# Mutations in a minibinder against glutathione S-transferase 1

The target was glutathione S-transferase 1 from Caligidae.

Target sequence: MFRLYGIDYSAPFRAVAMTAELSKATYDFVQVDPFKGETQKREFLALNSQHNVPVMQHGDFILNESRAISGYIASQFDKSGKLYPKDPKVNSRINQRLHFDNGVFYKSLFNIVIKRFFGDKMEASKEKIKLMEKALGWANDMLIETGFVANTEYITIADISFLATYSTIKACDIISLHNYKDLNDWAQRCSLLIPNYDQINQKGASKFGELYKEKGF

Starting binder sequence: MNLSKEEFLEILKKRGFNLSEKDFDKILSKEFKDKLIEKVKKVDPEKAKELDERVRLVWFVEAETGPSEEGEEEVDELISIILKLLKKLEENN

Folding the sequences together gives this model.
């Protein structure tokens, strides 16, 4: 059993929660709401001086960064060994996809979210939309060979990370996703593979979509 | 902003915000925000509300991405807003 700190409207948090579900790992959830300043409390800073969520605590081991946490959870608890295999070529491909999500795919969403929340009701610029479209196109291309983003014949933590990002883009309704048929088919297939998907991912994605559409709180 | 860290801390100290150089990175703390909002609310309640919302958004950005260029830009803008408010309060003394 481990402890997981975060909040369900956060895509990075939902990716970790979905990984735990597929790994059949149990955890104690501690809600930490950044909008209430809970990431700024002394008790949380003693746990994670970077102020970010999610954070995992497993005994004396404390880890932030959702994509690293997901790797730990899969390695520790997934008895199938398929969510995060040890084979160097497979493992490295998954790691590359996690870095792509963090630096390109999720980043394209977040760059738009920042301007929405801090801008005076500004729409996303053409330049930011083009970057998101490029990221979506590359993510779609990654599906072509096997139907999963890291070229495996099964779901991995790379798919889970991408799914949290993609479902959030969809919930924010930033651009039409109608034409991304491979991504849409993949998202549906992954949702069917993840027990309690609506509760773990879709509910939180919808909450974030409402925050985005209302220009924050 | 062209103030040194020491000059900024001295301005804050004059306004009742007792931060050390070690505490400079804590300008986003809930404690600092709550004290600042209390002082601004007495003079300009609408500006206090705007400042409160902007601090909460900065917390959200940090929580979602961790350290980032975009996050640091928003922190810098927040610091600039705080400095302008503190100067305005001093001019009204």
């Amino acid at each position: 059993m481990f402890r997981l700190y975060g909040i369900d409207y956060s895509a990075p948090f939902r990716a970790v929660a979905m990984t735990a579900e597929l790994s059949k790992a149990t955890y104690d959830f501690v809600q930490v709401d950044p909008f209430k300043g809970e990431t700024q409390k002394r008790e949380f800073l003693a746990l994670n001086s970077q102020h970010n969520v999610p954070v995992m605590q497993h005994g004396d081991f404390i880890l932030n960064e959702s994509r690293a946490i997901s790797g730990y959870i899969a390695s520790q608890f997934d008895k199938s060994g398929k969510l995060y295999p040890k084979d160097p070529k497979v493992n490295s491909r998954i790691n590359q996809r996690l870095h792509f999500d963090n630096g390109v795919f999720y980043k394209s969403l977040f760059n738009i979210v920042i301007k929405r929340f801090f801008g005076d009701k500004m729409e996303a610029s053409k330049e930011k939309i083009k970057l998101m479209e490029k990221a979506l196109g590359w993510a779609n291309d990654m599906l072509i060979e096997t139907g999963f983003v890291a070229n495996t014949e099964y779901i991995t933590i790379a798919d889970i990370s991408f799914l949290a990002t993609y479902s959030t883009i969809k919930a924010c309704d930033i651009i039409s996703l109608h034409n991304y048929k491979d991504l849409n088919d993949w998202a549906q297939r992954c949702s069917l593979l993840i027990p309690n998907y609506d509760q773990i991912n879709q509910k939180g994605a919808s909450k974030f979509g409402e925050l985005y559409k209302e220009k924050g709180f | 902003m062209n103030l040194s860290k020491e000059e900024f801390l001295e301005i804050l100290k004059k306004r009742g915000f007792n931060l050390s150089e070690k505490d400079f990175d804590k300008i986003l703390s809930k404690e600092f925000k709550d004290k600042l909002i209390e002082k601004v609310k007495k003079v300009d309640p609408e500006k206090a509300k705007e400042l409160d919302e902007r601090v909460r958004l900065v917390w959200f950005v940090e929580a979602e991405t961790g350290p980032s260029e975009e996050g640091e830009e928003e922190v810098d803008e927040l610091i600039s807003i705080i400095l302008k408010l503190l100067k305005k309060l001093e001019e009204n003394n």

All structures and changes in binding were computed, not measured.

## Trial 1: W59H and E62Y

When W59H and E62Y were introduced into the binder, binding was predicted to weaken sharply. In the binder's fourth helix, W59 had rested against target K36, G37 and Q40, while E62 grazed Q40, H51 and N52. The variant could not be placed reliably, leaving the responsible mutation unclear.

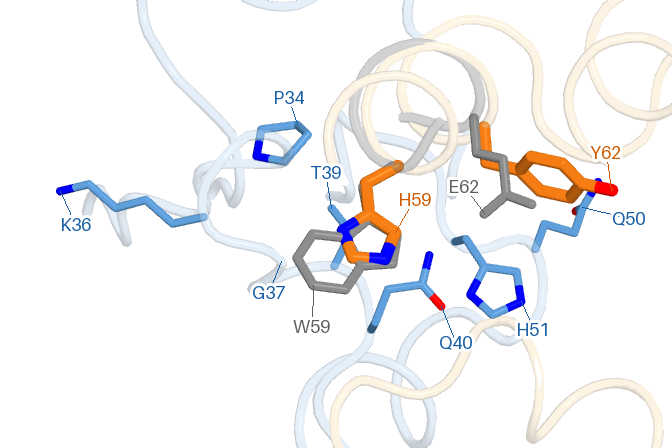
W59H and E62Y near target K36, G37, Q40 and H51, with old side chains gray, new ones orange and target residues blue. Each close-up shows one of several predicted models, with close polar atoms joined by dashes; the text counts only contacts that most of the models share.

## Trial 2: L28I and R54F

Making L28I and R54F lowered predicted binding. Binder L28, in the second helix, had only brushed target Q40, whereas R54 lay against target F118. Phenylalanine might seem a natural partner for that ring, but no dependable complex emerged to explain the loss.

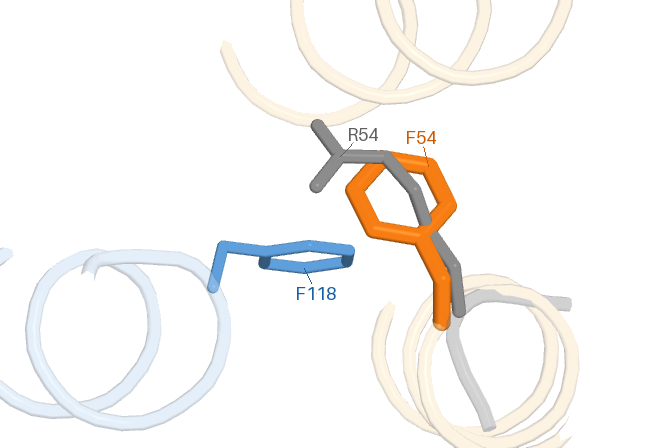
R54F beside target F118.

## Trial 3: E31A and F60I

With E31A and F60I, binding was expected to be comparable, and the parent sequence was retained. Binder position 31 had no stable target contact in either form. F60 had met target Y9, F35, F117 and F208, while isoleucine met P34, F35 and F217. One set of hydrophobic contacts apparently substituted for another.

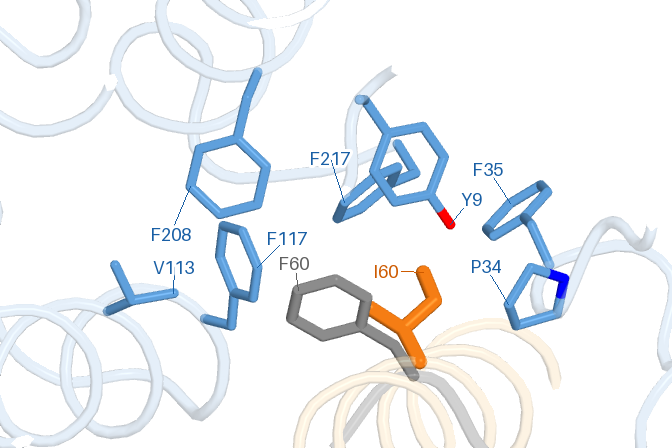
F60I among target Y9, P34, F35, F117, F208 and F217.

## Trial 4: A63M and E74Y

Introducing A63M and E74Y was predicted to weaken binding greatly, and the binding mode became uncertain. Binder A63 had sat against target P34 and formed a backbone-to-backbone hydrogen bond with target V53, an approach perhaps too close for methionine. E74, in the fifth helix, had touched target F118.

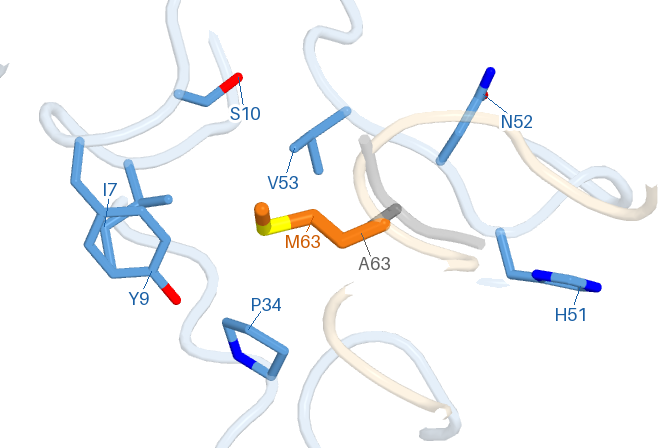
A63M near target P34, H51, N52 and V53.

## Trial 5: E53S and L57P

Making E53S and L57P sent predicted binding far down, with no reliable placement. Binder E53 had contacted target F217, and L57 had nestled among target F35, F117, F118 and F217. Proline lacks a backbone amide hydrogen and may have distorted the fourth helix, although its effect was not isolated.

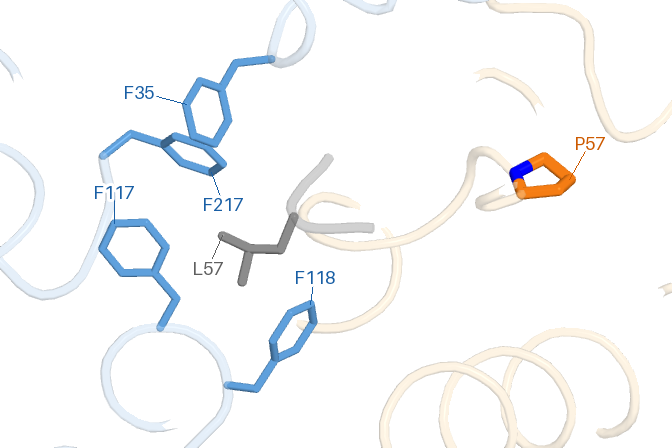
L57P, overlaid on the parent sequence's pose, with target F35, F117, F118 and F217.

## Trial 6: R56K and A63E

With R56K and A63E, binding was likely to be much poorer, and the complex was ill defined. Binder R56 had hydrogen-bonded to the backbone of target F35 and leaned on F35 and F217. Lysine kept the charge but lacked the flat guanidinium group, while glutamate may have crowded the site beside target P34.

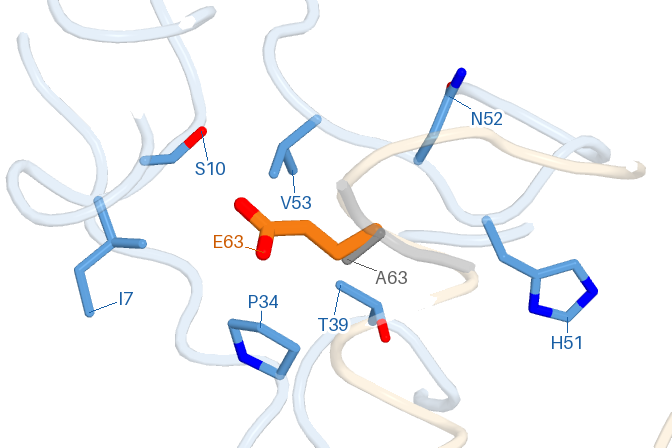
A63E near target P34, H51, N52 and V53.

## Trial 7: E31I and R56I

When E31I and R56I were introduced, binding was predicted to weaken markedly, again without a trustworthy pose. Binder E31 had no lasting target contact, making R56I the likelier cause. An isoleucine side chain cannot donate a hydrogen bond to the backbone of target F35.

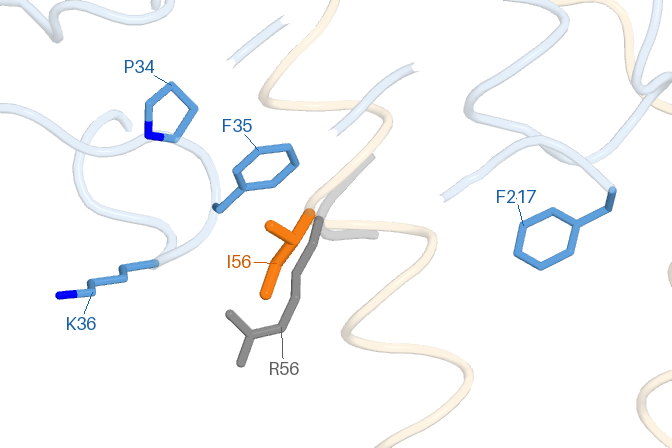
R56I near target F35, K36 and F217.

## Trial 8: F60W and E62Q

Making F60W and E62Q raised predicted binding, and this variant became the parent sequence. Binder W60 kept target F35, F117 and F208, gave up Y9, and reached F110 and V113. Q62 replaced glancing contacts with a hydrogen bond to target Q40 and contact with H51. The broader ring in a hydrophobic pocket and the neutral amide at a polar edge could both have helped. Binder P67 also came to rest on target Q50.

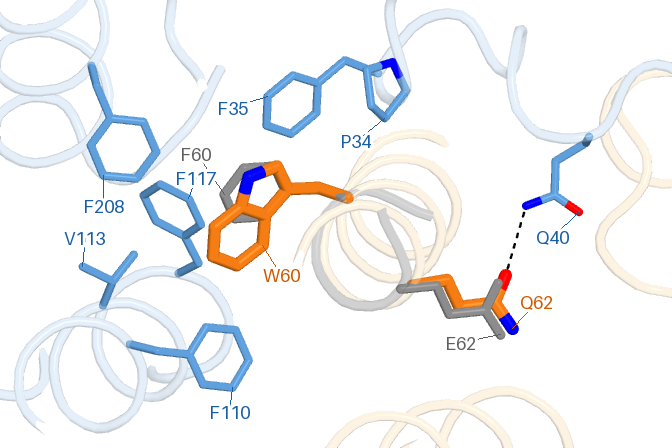
F60W and E62Q with target F35, Q40, F110, V113, F117 and F208.

## Trial 9: P67G

With P67G, binding was expected to be better, and the mutation was carried forward. Position 67, in the loop after the binder's fourth helix, lost its contact with target Q50, but neighboring G66 gained a backbone hydrogen bond to that residue. Glycine's flexibility probably let the loop adopt a suitable geometry.

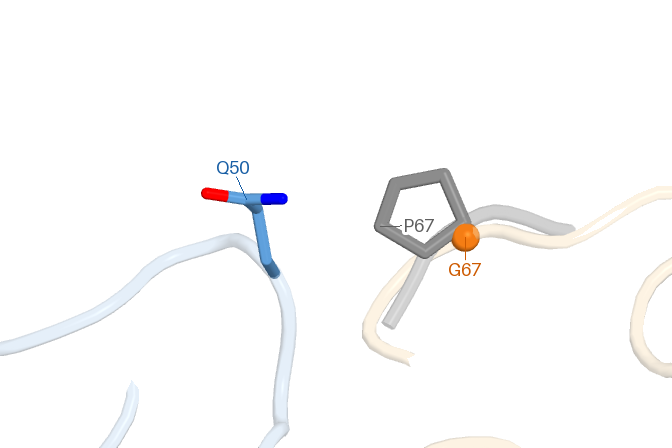
P67G beside target Q50.

## Trial 10: L28Y and Q62L

Introducing L28Y and Q62L was predicted to weaken binding severely. Binder position 28 still only skimmed target Q40. Leucine at 62 lost the hydrogen bond to Q40 and the firmer contact with target H51, suggesting that this polar patch suited an amide better than a hydrocarbon.

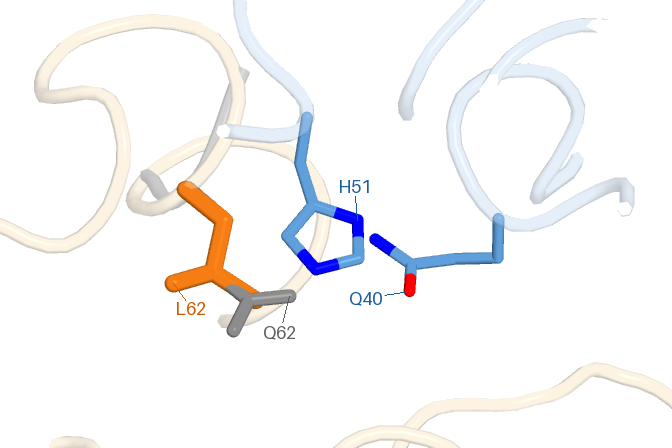
Q62L near target Q40 and H51.

## Trial 11: R15H and E74Y

Making R15H and E74Y increased predicted binding, and both entered the parent sequence. Position 15, in the binder's first helix, had no persistent target contact before or after. Y74 retained target F118 and added I114, which binder W60 and V61 now also touched. Tyrosine plausibly covered this hydrophobic surface better than glutamate. In hindsight, A63M was the likelier liability in trial 4.

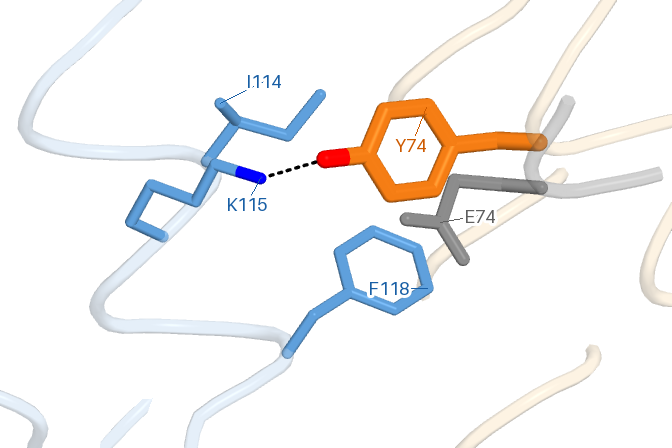
E74Y beside target I114, K115 and F118.

## Trial 12: G66N and E70R

With G66N and E70R, binding was likely to be far poorer. Binder position 66 traded its backbone hydrogen bond to target Q50 for contact with N52. Charge reversal at 70 replaced a salt bridge to target K107 with a hydrogen bond to N111. Binder A63 also lost its backbone bond to target V53, so several polar anchors disappeared together.

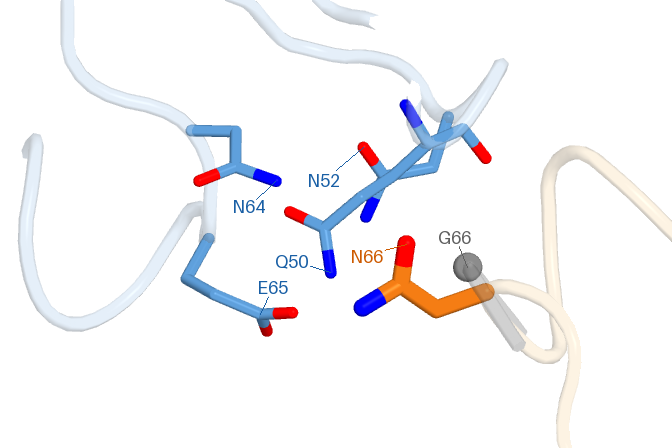
G66N near target Q50 and N52.

## Trial 13: R56V and Y74F

When R56V and Y74F were introduced, binding was predicted to weaken. Binder F74 preserved the contacts with target I114 and F118. V56 still touched target F35 but lost the hydrogen bond to its backbone and no longer reached F217, making it the more probable cause.

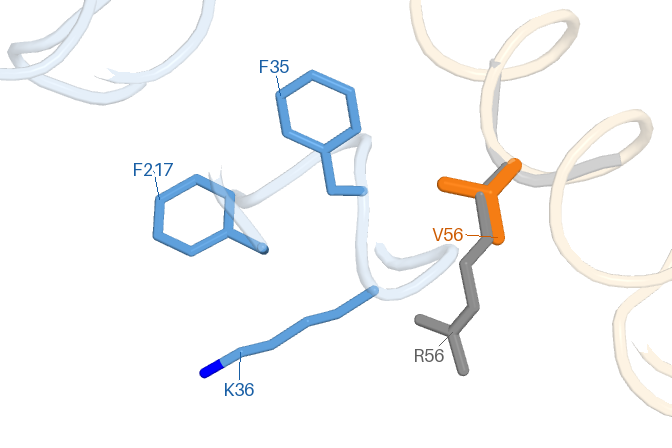
R56V near target F35, K36 and F217.

## Trial 14: L89I and N93Q

Making L89I and N93Q left predicted binding about level, and neither was adopted. Both conservative mutations lay near the binder's C-terminus, where neither old nor new residues engaged the target consistently.

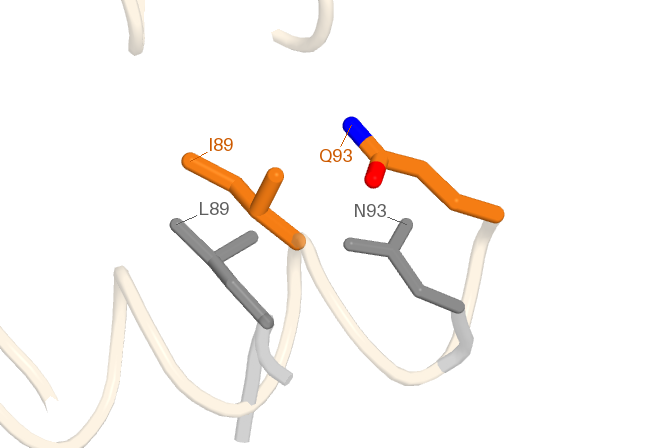
L89I and N93Q, with no target residue close enough to be drawn.

## Trial 15: R56H and L57M

With R56H and L57M, binding was expected to be poorer. Binder H56 kept the hydrogen bond to the backbone of target F35 and the contact with F217, but no longer lay against F35. M57 retained target F117 and F118 and added K215, while binder W60 lost target I114. The hydrogen bond alone may therefore not have captured arginine's contribution, although methionine could also have been responsible.

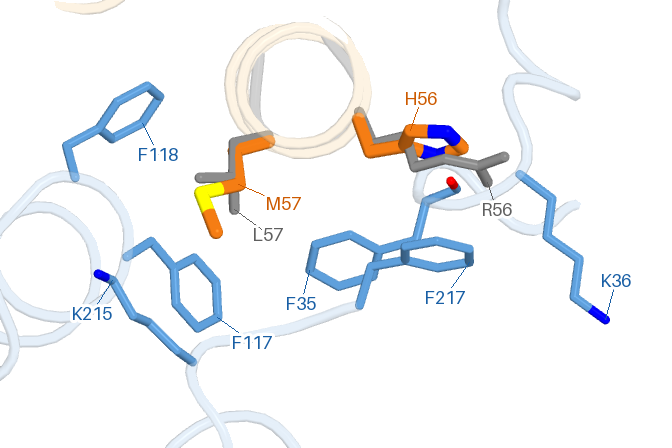
R56H and L57M with target F35, F117, F118, K215 and F217.

## Trial 16: K30P

When K30P was introduced, binding was predicted to stay about the same, and the parent sequence was kept. K30, in the binder's third helix, had grazed target K36, whereas proline settled against G37 and Q40. These added contacts apparently brought little net benefit.

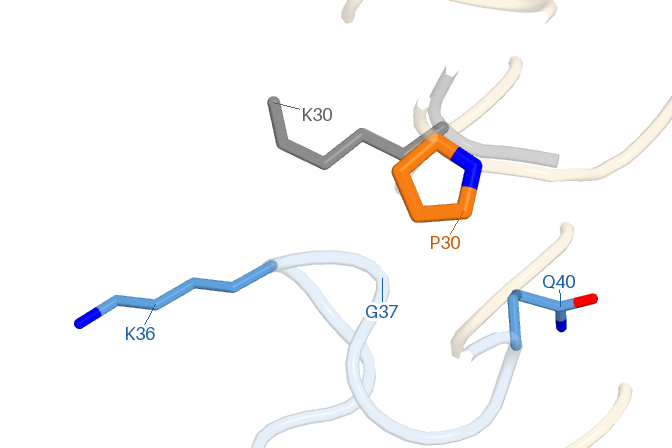
K30P near target K36, G37 and Q40.

## Trial 17: W60A

Making W60A reduced predicted binding. Binder W60 had contacted target F35, F110, V113, I114, F117 and F208, of which alanine kept only F35. The methyl group presumably left the pocket largely empty, and a new contact between binder W59 and target P34 did not compensate.

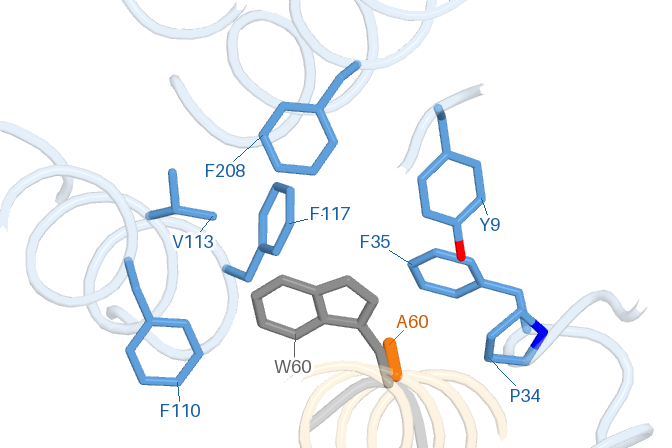
W60A among target F35, F110, V113, F117 and F208.

## Final design and target preferences

The best design, from trial 11, carried R15H, F60W, E62Q, P67G and E74Y. Its interface was modelled with confidence, and its predicted binding far exceeded that of the starting binder.

Final binder sequence: MNLSKEEFLEILKKHGFNLSEKDFDKILSKEFKDKLIEKVKKVDPEKAKELDERVRLVWWVQAETGGSEEGEEYVDELISIILKLLKKLEENN

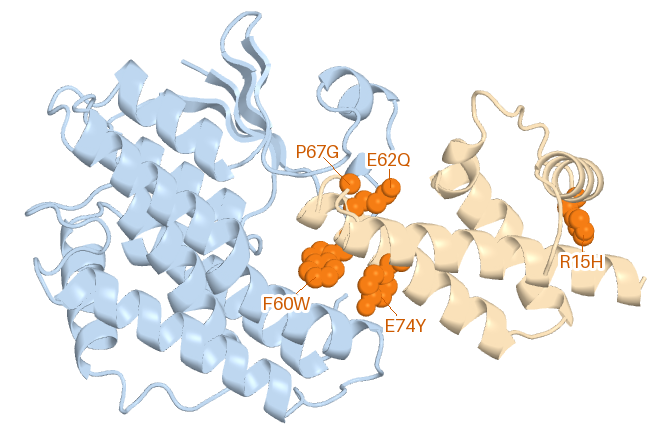
The final complex, with the target pale blue, the binder pale orange and side chains differing from the start as orange spheres.

The predictions favored a binder whose fourth helix covered the target's hydrophobic surface around F35, F110, I114, F117 and F118. Binder position 60 needed a substantial hydrophobic side chain, with tryptophan in the best design, flanked by L57, V58, W59 and V61. An aromatic residue at 74 extended this coverage over target I114 and F118.

Around that core, the models favored binder arginine at 56 for target F35, glutamine at 62 for Q40, and glutamate at 70 for K107. Small residues accompanied close backbone approaches: binder A63 to target V53, and G66, helped by G67, to target Q50.

Removing bulk at binder position 60 was predicted to be unfavorable. Paired mutations also argued, less directly, against replacing R56, enlarging A63 or G66, placing proline at 57 or leucine at 62, and reversing the charge at 70.